The target is a quercetin dioxygenase-like cupin family protein from Actinomycetes.

Target sequence: MQIVRAAERRTSTTPNATMTTLASPTLGGAQSSLWLVEMPAGIRGPEHSFAGEIVWSLTAGSGIVRVGEVESPLEAGDTVVIPAGELRQFTAGSTGFSGVVTVREGEAFLGDGSSAGVPPWVA

Starting nanobody, numbered sequentially along its chain: QVQLQESGGGLVQAGGSLRLSCAASGSTLRGYEVGWYRQAPGKQRELVAVIEDSYTKYADSVKGRFTISRDNAKNTVYLQMDSLRPEDTAVYYCNAINAFDPDKNYWGQGTQVTVSS

Backbone model:
């Protein structure tokens, strides 16, 4: 059993969001990665996919997830399960949003199929 | 890995226009947020505009006058600056930061824009 204490959390900040790693292969030796995400109001994140299935559970605020031509609204309490390899794009609503995210196979890919590597909050 | 080359700066009269270019080499700008920042003498560097994919954001001071755009075939980002004012005088810098790895953060050398009254 491994305990990751709150003081050990790793934070990564991009222009789109702040991610706080709760557990990952390099933080607690987990097979899955688990992190908090906070997206500022109105920010549209990049279109991307992960090698593994990704699960987003919103804990505050609202937003939109886009898959192909379909946009789906999300509110606090909603959970999104996105299949491995499926391109998606998140946009934060006017108050931003917060969520908890998990993935097992954490290599990210751009819309053109090229690898973006394993992000530091996932690794 | 990514090198950014700004061009298009110069001296222009108030009310005039300039178009800045930021050409990238060494890697594609896909997956990067690309932005224009400016720094006037004695002031802090400030955001002017950013583009990521099709999403754009502008500083309030330039909204309606400046337009950021991207040409993926040329691996180049542009800043069209219209209705220029003396307060727009600054060194303009291009920045590219990777959306998936913030340690991949690159700056150009800057290009001077001078707006005379």
């Amino acid at each position: 059993m491994q305990i990751v204490r709150a003081a050990e959390r790793r934070t990564s900040t991009t222009p789109n969001a702040t991610m706080t790693t709760l557990a990952s292969p390099t933080l607690g030796g987990a097979q899955s990665s688990l992190w908090l995400v906070e997206m500022p109001a109105g920010i549209r994140g990049p279109e991307h996919s992960f090698a593994g299935e990704i699960v987003w559970s919103l804990t505050a605020g609202s937003g939109i997830v886009r898959v192909g031509e379909v946009e789906s609204p999300l509110e606090a309490g909603d959970t999104v399960v996105i299949p491995a390899g499926e391109l998606r794009q998140f946009t934060a609503g006017s108050t931003g949003f917060s969520g908890v995210v998990t993935v097992r196979e954490g290599e990210a890919f751009l819309g053109d199929g090229s690898s973006a590597g394993v992000p530091p909050w996932v690794a | 890995q990514v090198q950014l080359q700004e061009s298009g700066g110069g001296l222009v009269q108030a009310g005039g226009s300039l178009r800045l270019s930021c050409a990238a080499s060494g890697s594609t700008l896909r997956g990067y947020e690309v932005g224009w920042y400016r720094q006037a003498p004695g002031k802090q560097r400030e955001l002017v505009a950013v583009i990521e994919d099709s999403y754009t954001k502008y500083a309030d001071s330039v909204k309606g006058r400046f337009t950021i755009s991207r040409d993926n075939a040329k691996n180049t980002v542009y800043l069209q600056m219209d209705s220029l004012r003396p307060e727009d005088t600054a060194v303009y810098y291009c920045n590219a930061i990777n959306a998936f790895d913030p340690d991949k953060n690159y700056w150009g050398q800057g290009t001077q824009v001078t707006v005379s009254s």

Every structure and every effect on binding described here comes from computation, not experiment.

## G31L and D101I

Does the G31L/D101I variant retain less affinity than the starting design, our baseline? Yes, far less is predicted. The binder's G31 in CDR1 only grazes target L110, and its D101 in CDR3 only grazes target P120. With larger hydrophobic side chains at both, no reliable complex emerges, a result those faint contacts don't explain.

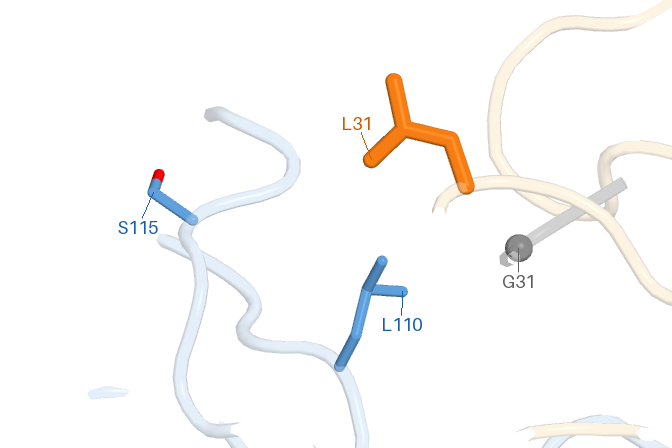
G31L beside target L110 and S115, with the old side chain gray, the new one orange and target residues blue. The close-ups each come from a single predicted structure, whose polar contacts are dashed; some don't hold up in repeat predictions, and the text doesn't count them.

## R30K and E33D

What do R30K and E33D in CDR1 do to affinity? They leave the prediction about unchanged, so the baseline stays. K30 keeps the arginine's salt bridge to target D112 but loses its packing there. D33 still rests against target P15 and hydrogen-bonds to target N16, while the binder's E52 stops doing so. Both mutations preserve charge, and the small trades may cancel.

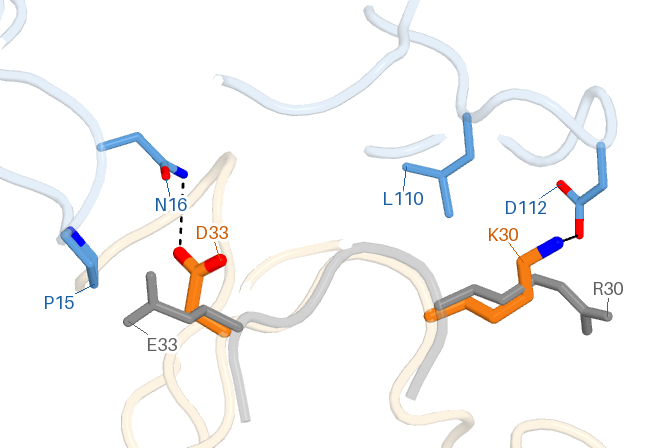
R30K and E33D with target P15, N16, L110 and D112.

## E52T and D53S

What's the predicted effect of E52T with D53S? Negative, and strongly so. In the baseline's CDR2, E52 hydrogen-bonds to target N16 and leans on P46, while D53 brushes target E47 and Q89. The variant sheds both negative charges and has no dependable binding mode, leaving it unclear which mutation matters.

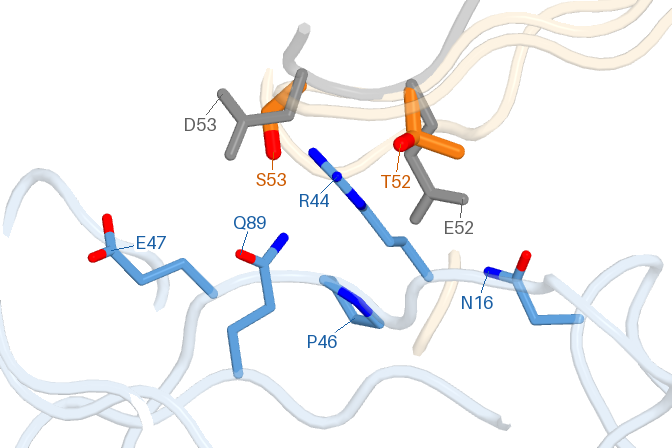
E52T and D53S near target N16, P46, E47 and Q89.

## Y55R and P102D

Is Y55R with P102D an upgrade? No, a large predicted downgrade. The binder's Y55 in CDR2 lies against target R44, and its P102 in CDR3 against target strand residues T13 and T14. The variant finds no convincing placement. An arginine facing R44 could be repelled, and losing proline could loosen CDR3.

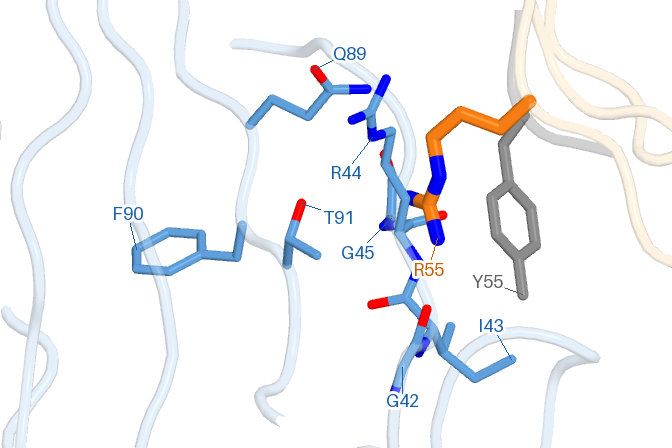
Y55R laid onto the baseline's pose, near target R44, G45 and Q89.

## G31L and A99S

Does the G31L/A99S variant hold less affinity than the baseline? Yes, it is predicted to hold less. L31 gains contact with target L110 and A116. In CDR3, however, A99 sat against target P46, whereas S99 merely skims it and nearby residues. A hydroxyl may suit that proline ring poorly, though the leucine could also carry a cost.

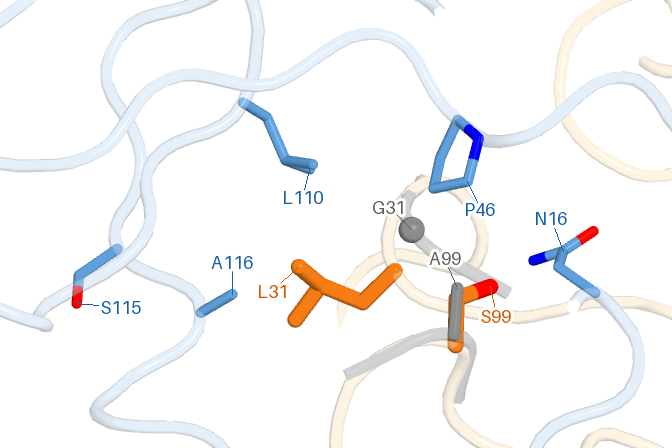
A99S and G31L with target N16, P46, L110 and A116.

## Y55R and P102F

What do Y55R and P102F do to affinity? They lower it sharply in the prediction. No credible complex remains to replace the contacts of binder Y55 with target R44 and binder P102 with target T13 and T14. Both Y55R variants also remove the proline, so the two explanations remain tangled.

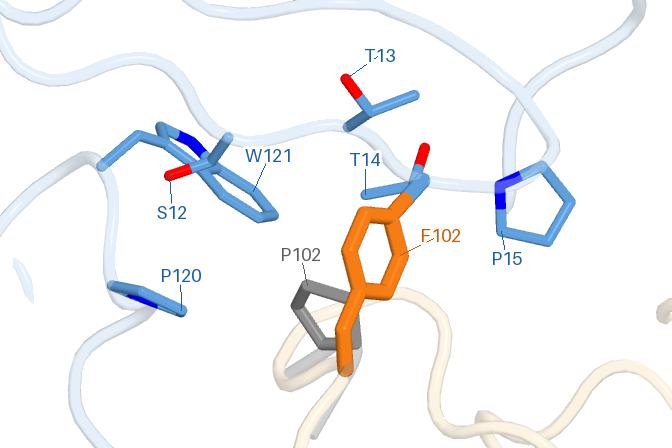
P102F near target T13, T14, P15 and W121.

## R30V and F100L

How do R30V and F100L affect predicted binding? Negatively, by a wide margin. The binder's F100 in CDR3 nestles among target P46, H48, A108, L110 and A116, a largely nonpolar pocket that leucine may fill less well. Valine also cannot form R30's salt bridge to target D112. The variant cannot be placed with confidence.

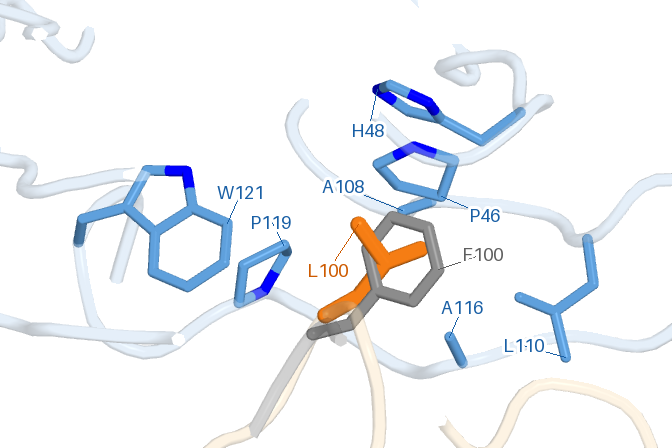
F100L among target P46, H48, A108, L110 and A116.

## R30H and A99L

Is R30H with A99L an upgrade? Yes, a predicted upgrade, and it becomes the baseline. H30 trades the salt bridge to target D112 for a hydrogen bond, stays nestled against it and adds target L110. L99 reaches target P15 as well as P46, and binder D101 settles against target P120. Covering more nonpolar surface plausibly helps, though the mutations' shares can't be separated.

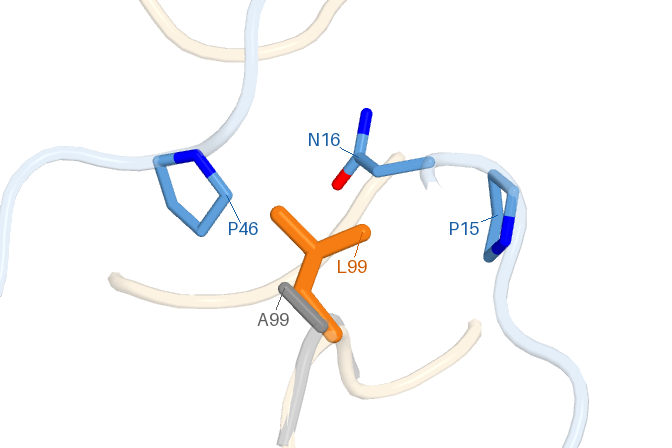
A99L beside target P15, N16 and P46.

## E33I and L99N

Does the E33I/L99N variant keep less affinity than the new baseline? Yes, less is expected. I33 touches target P15 just as the glutamate did. N99 keeps target P46 and gains a hydrogen bond to N16, but loses P15. The polar bond may not repay the lost hydrophobic contact.

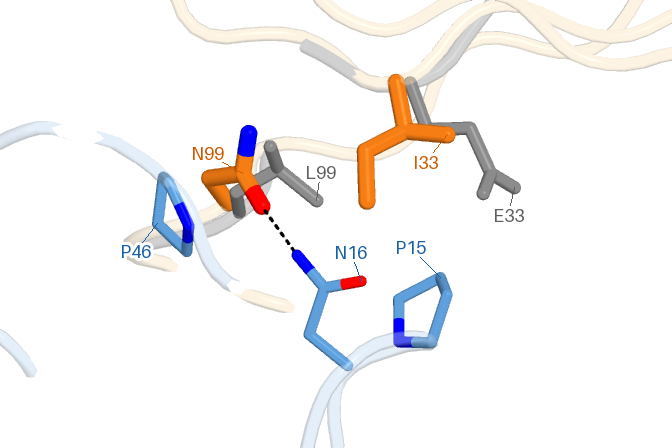
L99N and E33I with target P15, N16 and P46.

## H30W and L99I

What do H30W and L99I do to affinity? They cut it steeply in the model, which offers no trustworthy complex. Tryptophan may be too bulky where H30 meets target L110 and D112. Isoleucine is as greasy as leucine but branches closer to the backbone, which might spoil the fit against target P15 and P46.

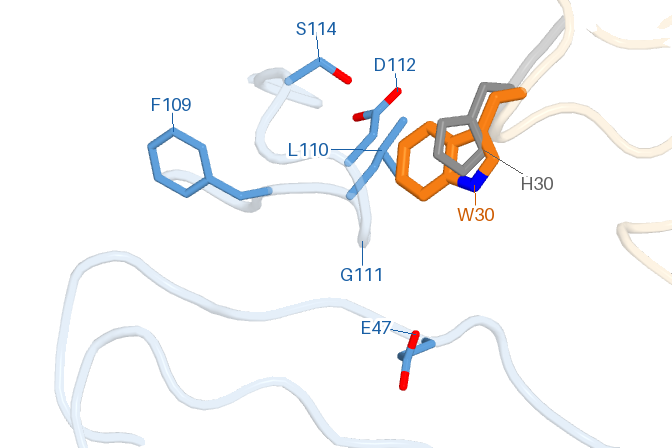
H30W laid onto the baseline's pose, near target L110, G111 and D112.

## H30N and L99N

What's the computed effect of H30N with L99N? Negative. N30 keeps the contact with target L110 and the hydrogen bond to D112, but lies less snugly against the aspartate. N99 again exchanges target P15 for a bond to N16. Both L99N variants fall behind, suggesting that leucine suits this spot better.

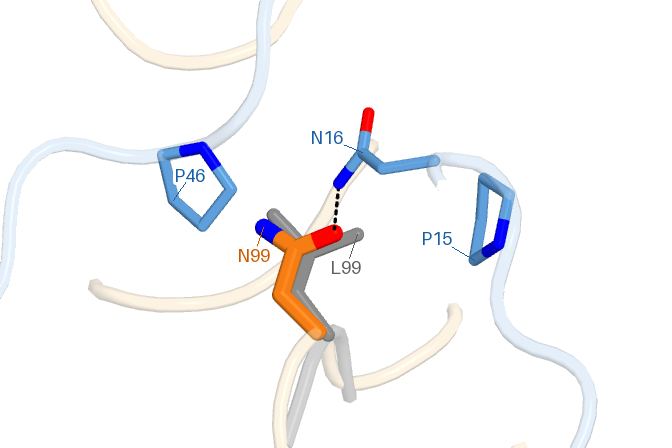
L99N next to target P15, N16 and P46.

## E52K and F100W

Is E52K with F100W an upgrade? No, a large downgrade in predicted binding. K52 preserves the hydrogen bond to target N16. W100 keeps the phenylalanine's partners, which now include target P119, and adds W121, while binder D101 loses target P120. The contacts don't explain so large a drop, though the charge reversal or a crowded pocket might.

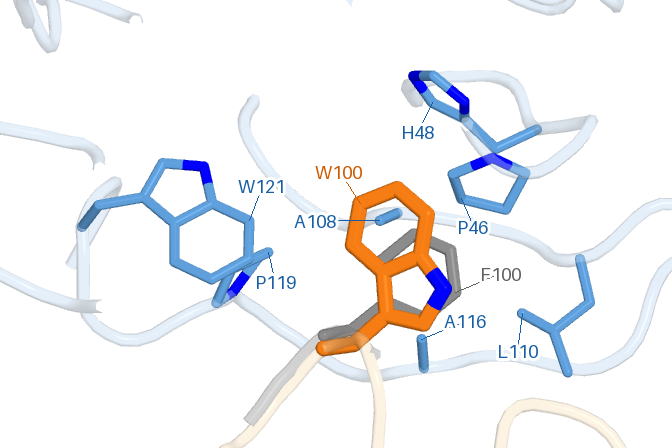
F100W among target P46, H48, L110, P119 and W121.

## G31Q and F100Y

Does the G31Q/F100Y variant retain less affinity than the baseline? Yes, the model gives it less. Q31 makes firmer contact with target L110 than glycine did. Y100 occupies the phenylalanine's pocket but loses target P119, perhaps because its hydroxyl shifts the ring in these nonpolar surroundings.

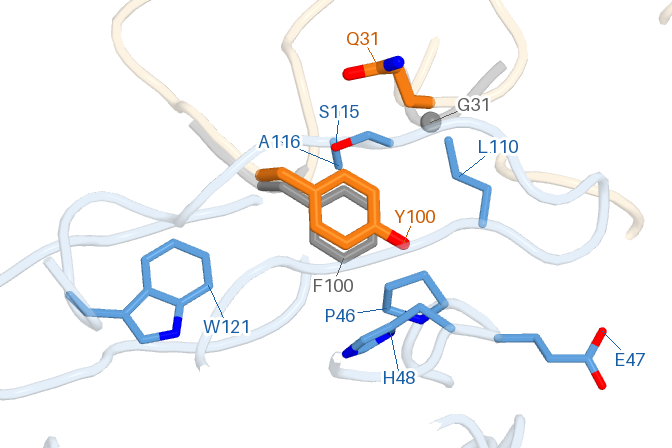
F100Y and G31Q with target P46, H48, L110 and A116.

## L99F and F100W

What do L99F and F100W do to affinity? They greatly lower the predicted value, and no reliable binding mode appears. The baseline's L99 already covers target P15 and P46, and its F100 fills the pocket next door. Enlarging both neighbours may overfill the site.

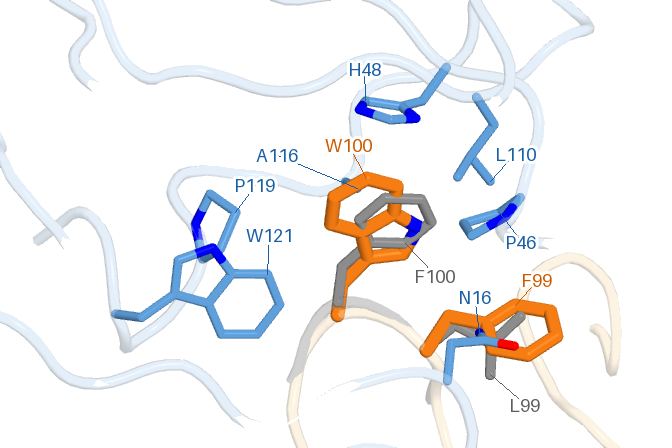
F100W and L99F with target N16, P46, H48 and W121.

## E52S and N98F

What's the predicted effect of E52S with N98F? Positive, and this variant becomes the baseline. In CDR3, N98 had no lasting contact, whereas F98 rests on target A116. S52 gives up the glutamate's bond to target N16, but nearby binder S54 now meets target R44 and hydrogen-bonds to Q89 and the G45 backbone. Binder H30 loses its packing against target L110 and D112.

The smaller residue at 52 may let CDR2 settle closer. Size can't be the whole story, since E52T with D53S fared so poorly, and the phenylalanine may supply some or all of the gain.

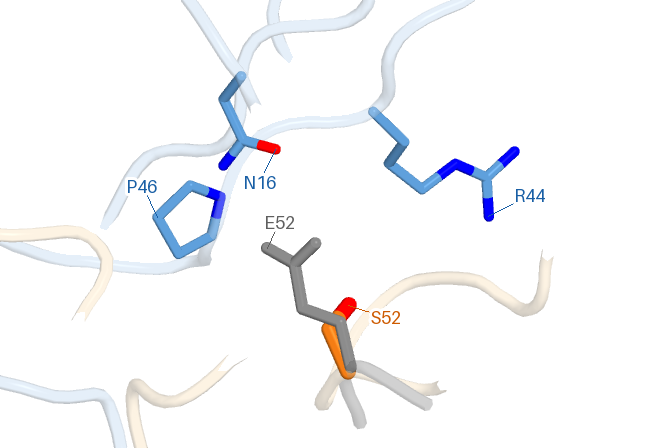
E52S near target N16, R44 and P46.

## S54D and L99W

Is S54D with L99W an upgrade? No, a steep predicted downgrade. D54 keeps target R44 and Q89 but loses the bond to the G45 backbone, possibly because a carboxylate cannot donate a hydrogen bond as serine can. W99 shifts from target P15 toward G45, and binder Y55 loses the bond it makes to target N16 in the baseline. Binder H30 regains its packing, which evidently doesn't compensate.

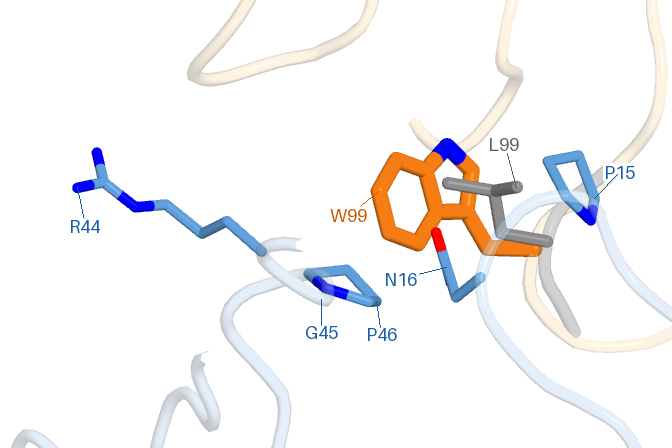
L99W with target P15, N16, G45 and P46.

## L99R and P102L

Does the L99R/P102L variant hold less affinity than the baseline? Yes, far less is predicted, with no convincing complex. Arginine puts a long, charged side chain where L99 lies against target P15, N16 and P46. Leucine removes the rigid proline beside target T13 and T14. Either could unseat CDR3.

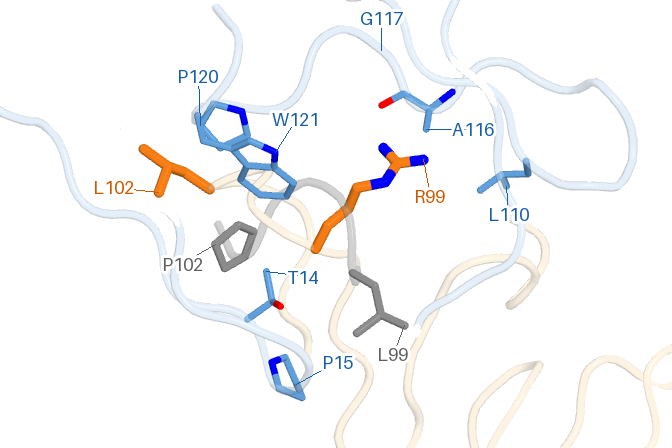
L99R and P102L laid onto the baseline's pose, near target T14, P15, P120 and W121.

## What this target wants

The best design carries R30H, E52S, N98F and A99L. It has a confidently modelled interface and is predicted to bind far better than the start.

Final sequence: QVQLQESGGGLVQAGGSLRLSCAASGSTLHGYEVGWYRQAPGKQRELVAVISDSYTKYADSVKGRFTISRDNAKNTVYLQMDSLRPEDTAVYYCNAIFLFDPDKNYWGQGTQVTVSS

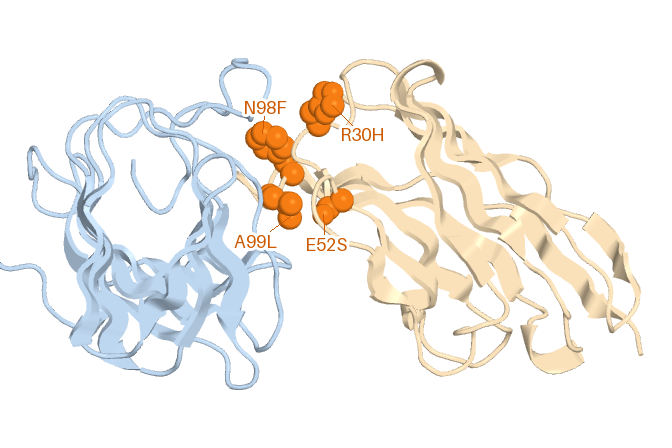
The final complex, with the target pale blue, the binder pale orange and side chains that differ from the start as orange spheres.

The predictions favor a closely fitted, hydrophobic CDR3. Binder I97 covers target P15, F98 meets A116, and L99 spans P15, N16 and P46. Binder F100 fills the pocket of target P46, H48, A108, L110, A116 and P119. Beyond it, binder D101 rests on target P120, and binder P102 on T13 and T14.

In CDR2 they favor hydrogen-bonding side chains: S54 for target G45 and Q89, and Y55 for target N16, with serine at binder position 52. CDR1 seems to contribute less, with E33 against target P15 and H30 no longer among the steady contacts.

Mutations always came in pairs, so these are leanings. The predictions discourage polar, charged or aromatic residues at binder position 99, replacing F100 or P102, enlarging G31, and positive charge at 52 or 55. Extra contacts alone do not reliably help, and the shape of a side chain appears to matter as much as its chemistry.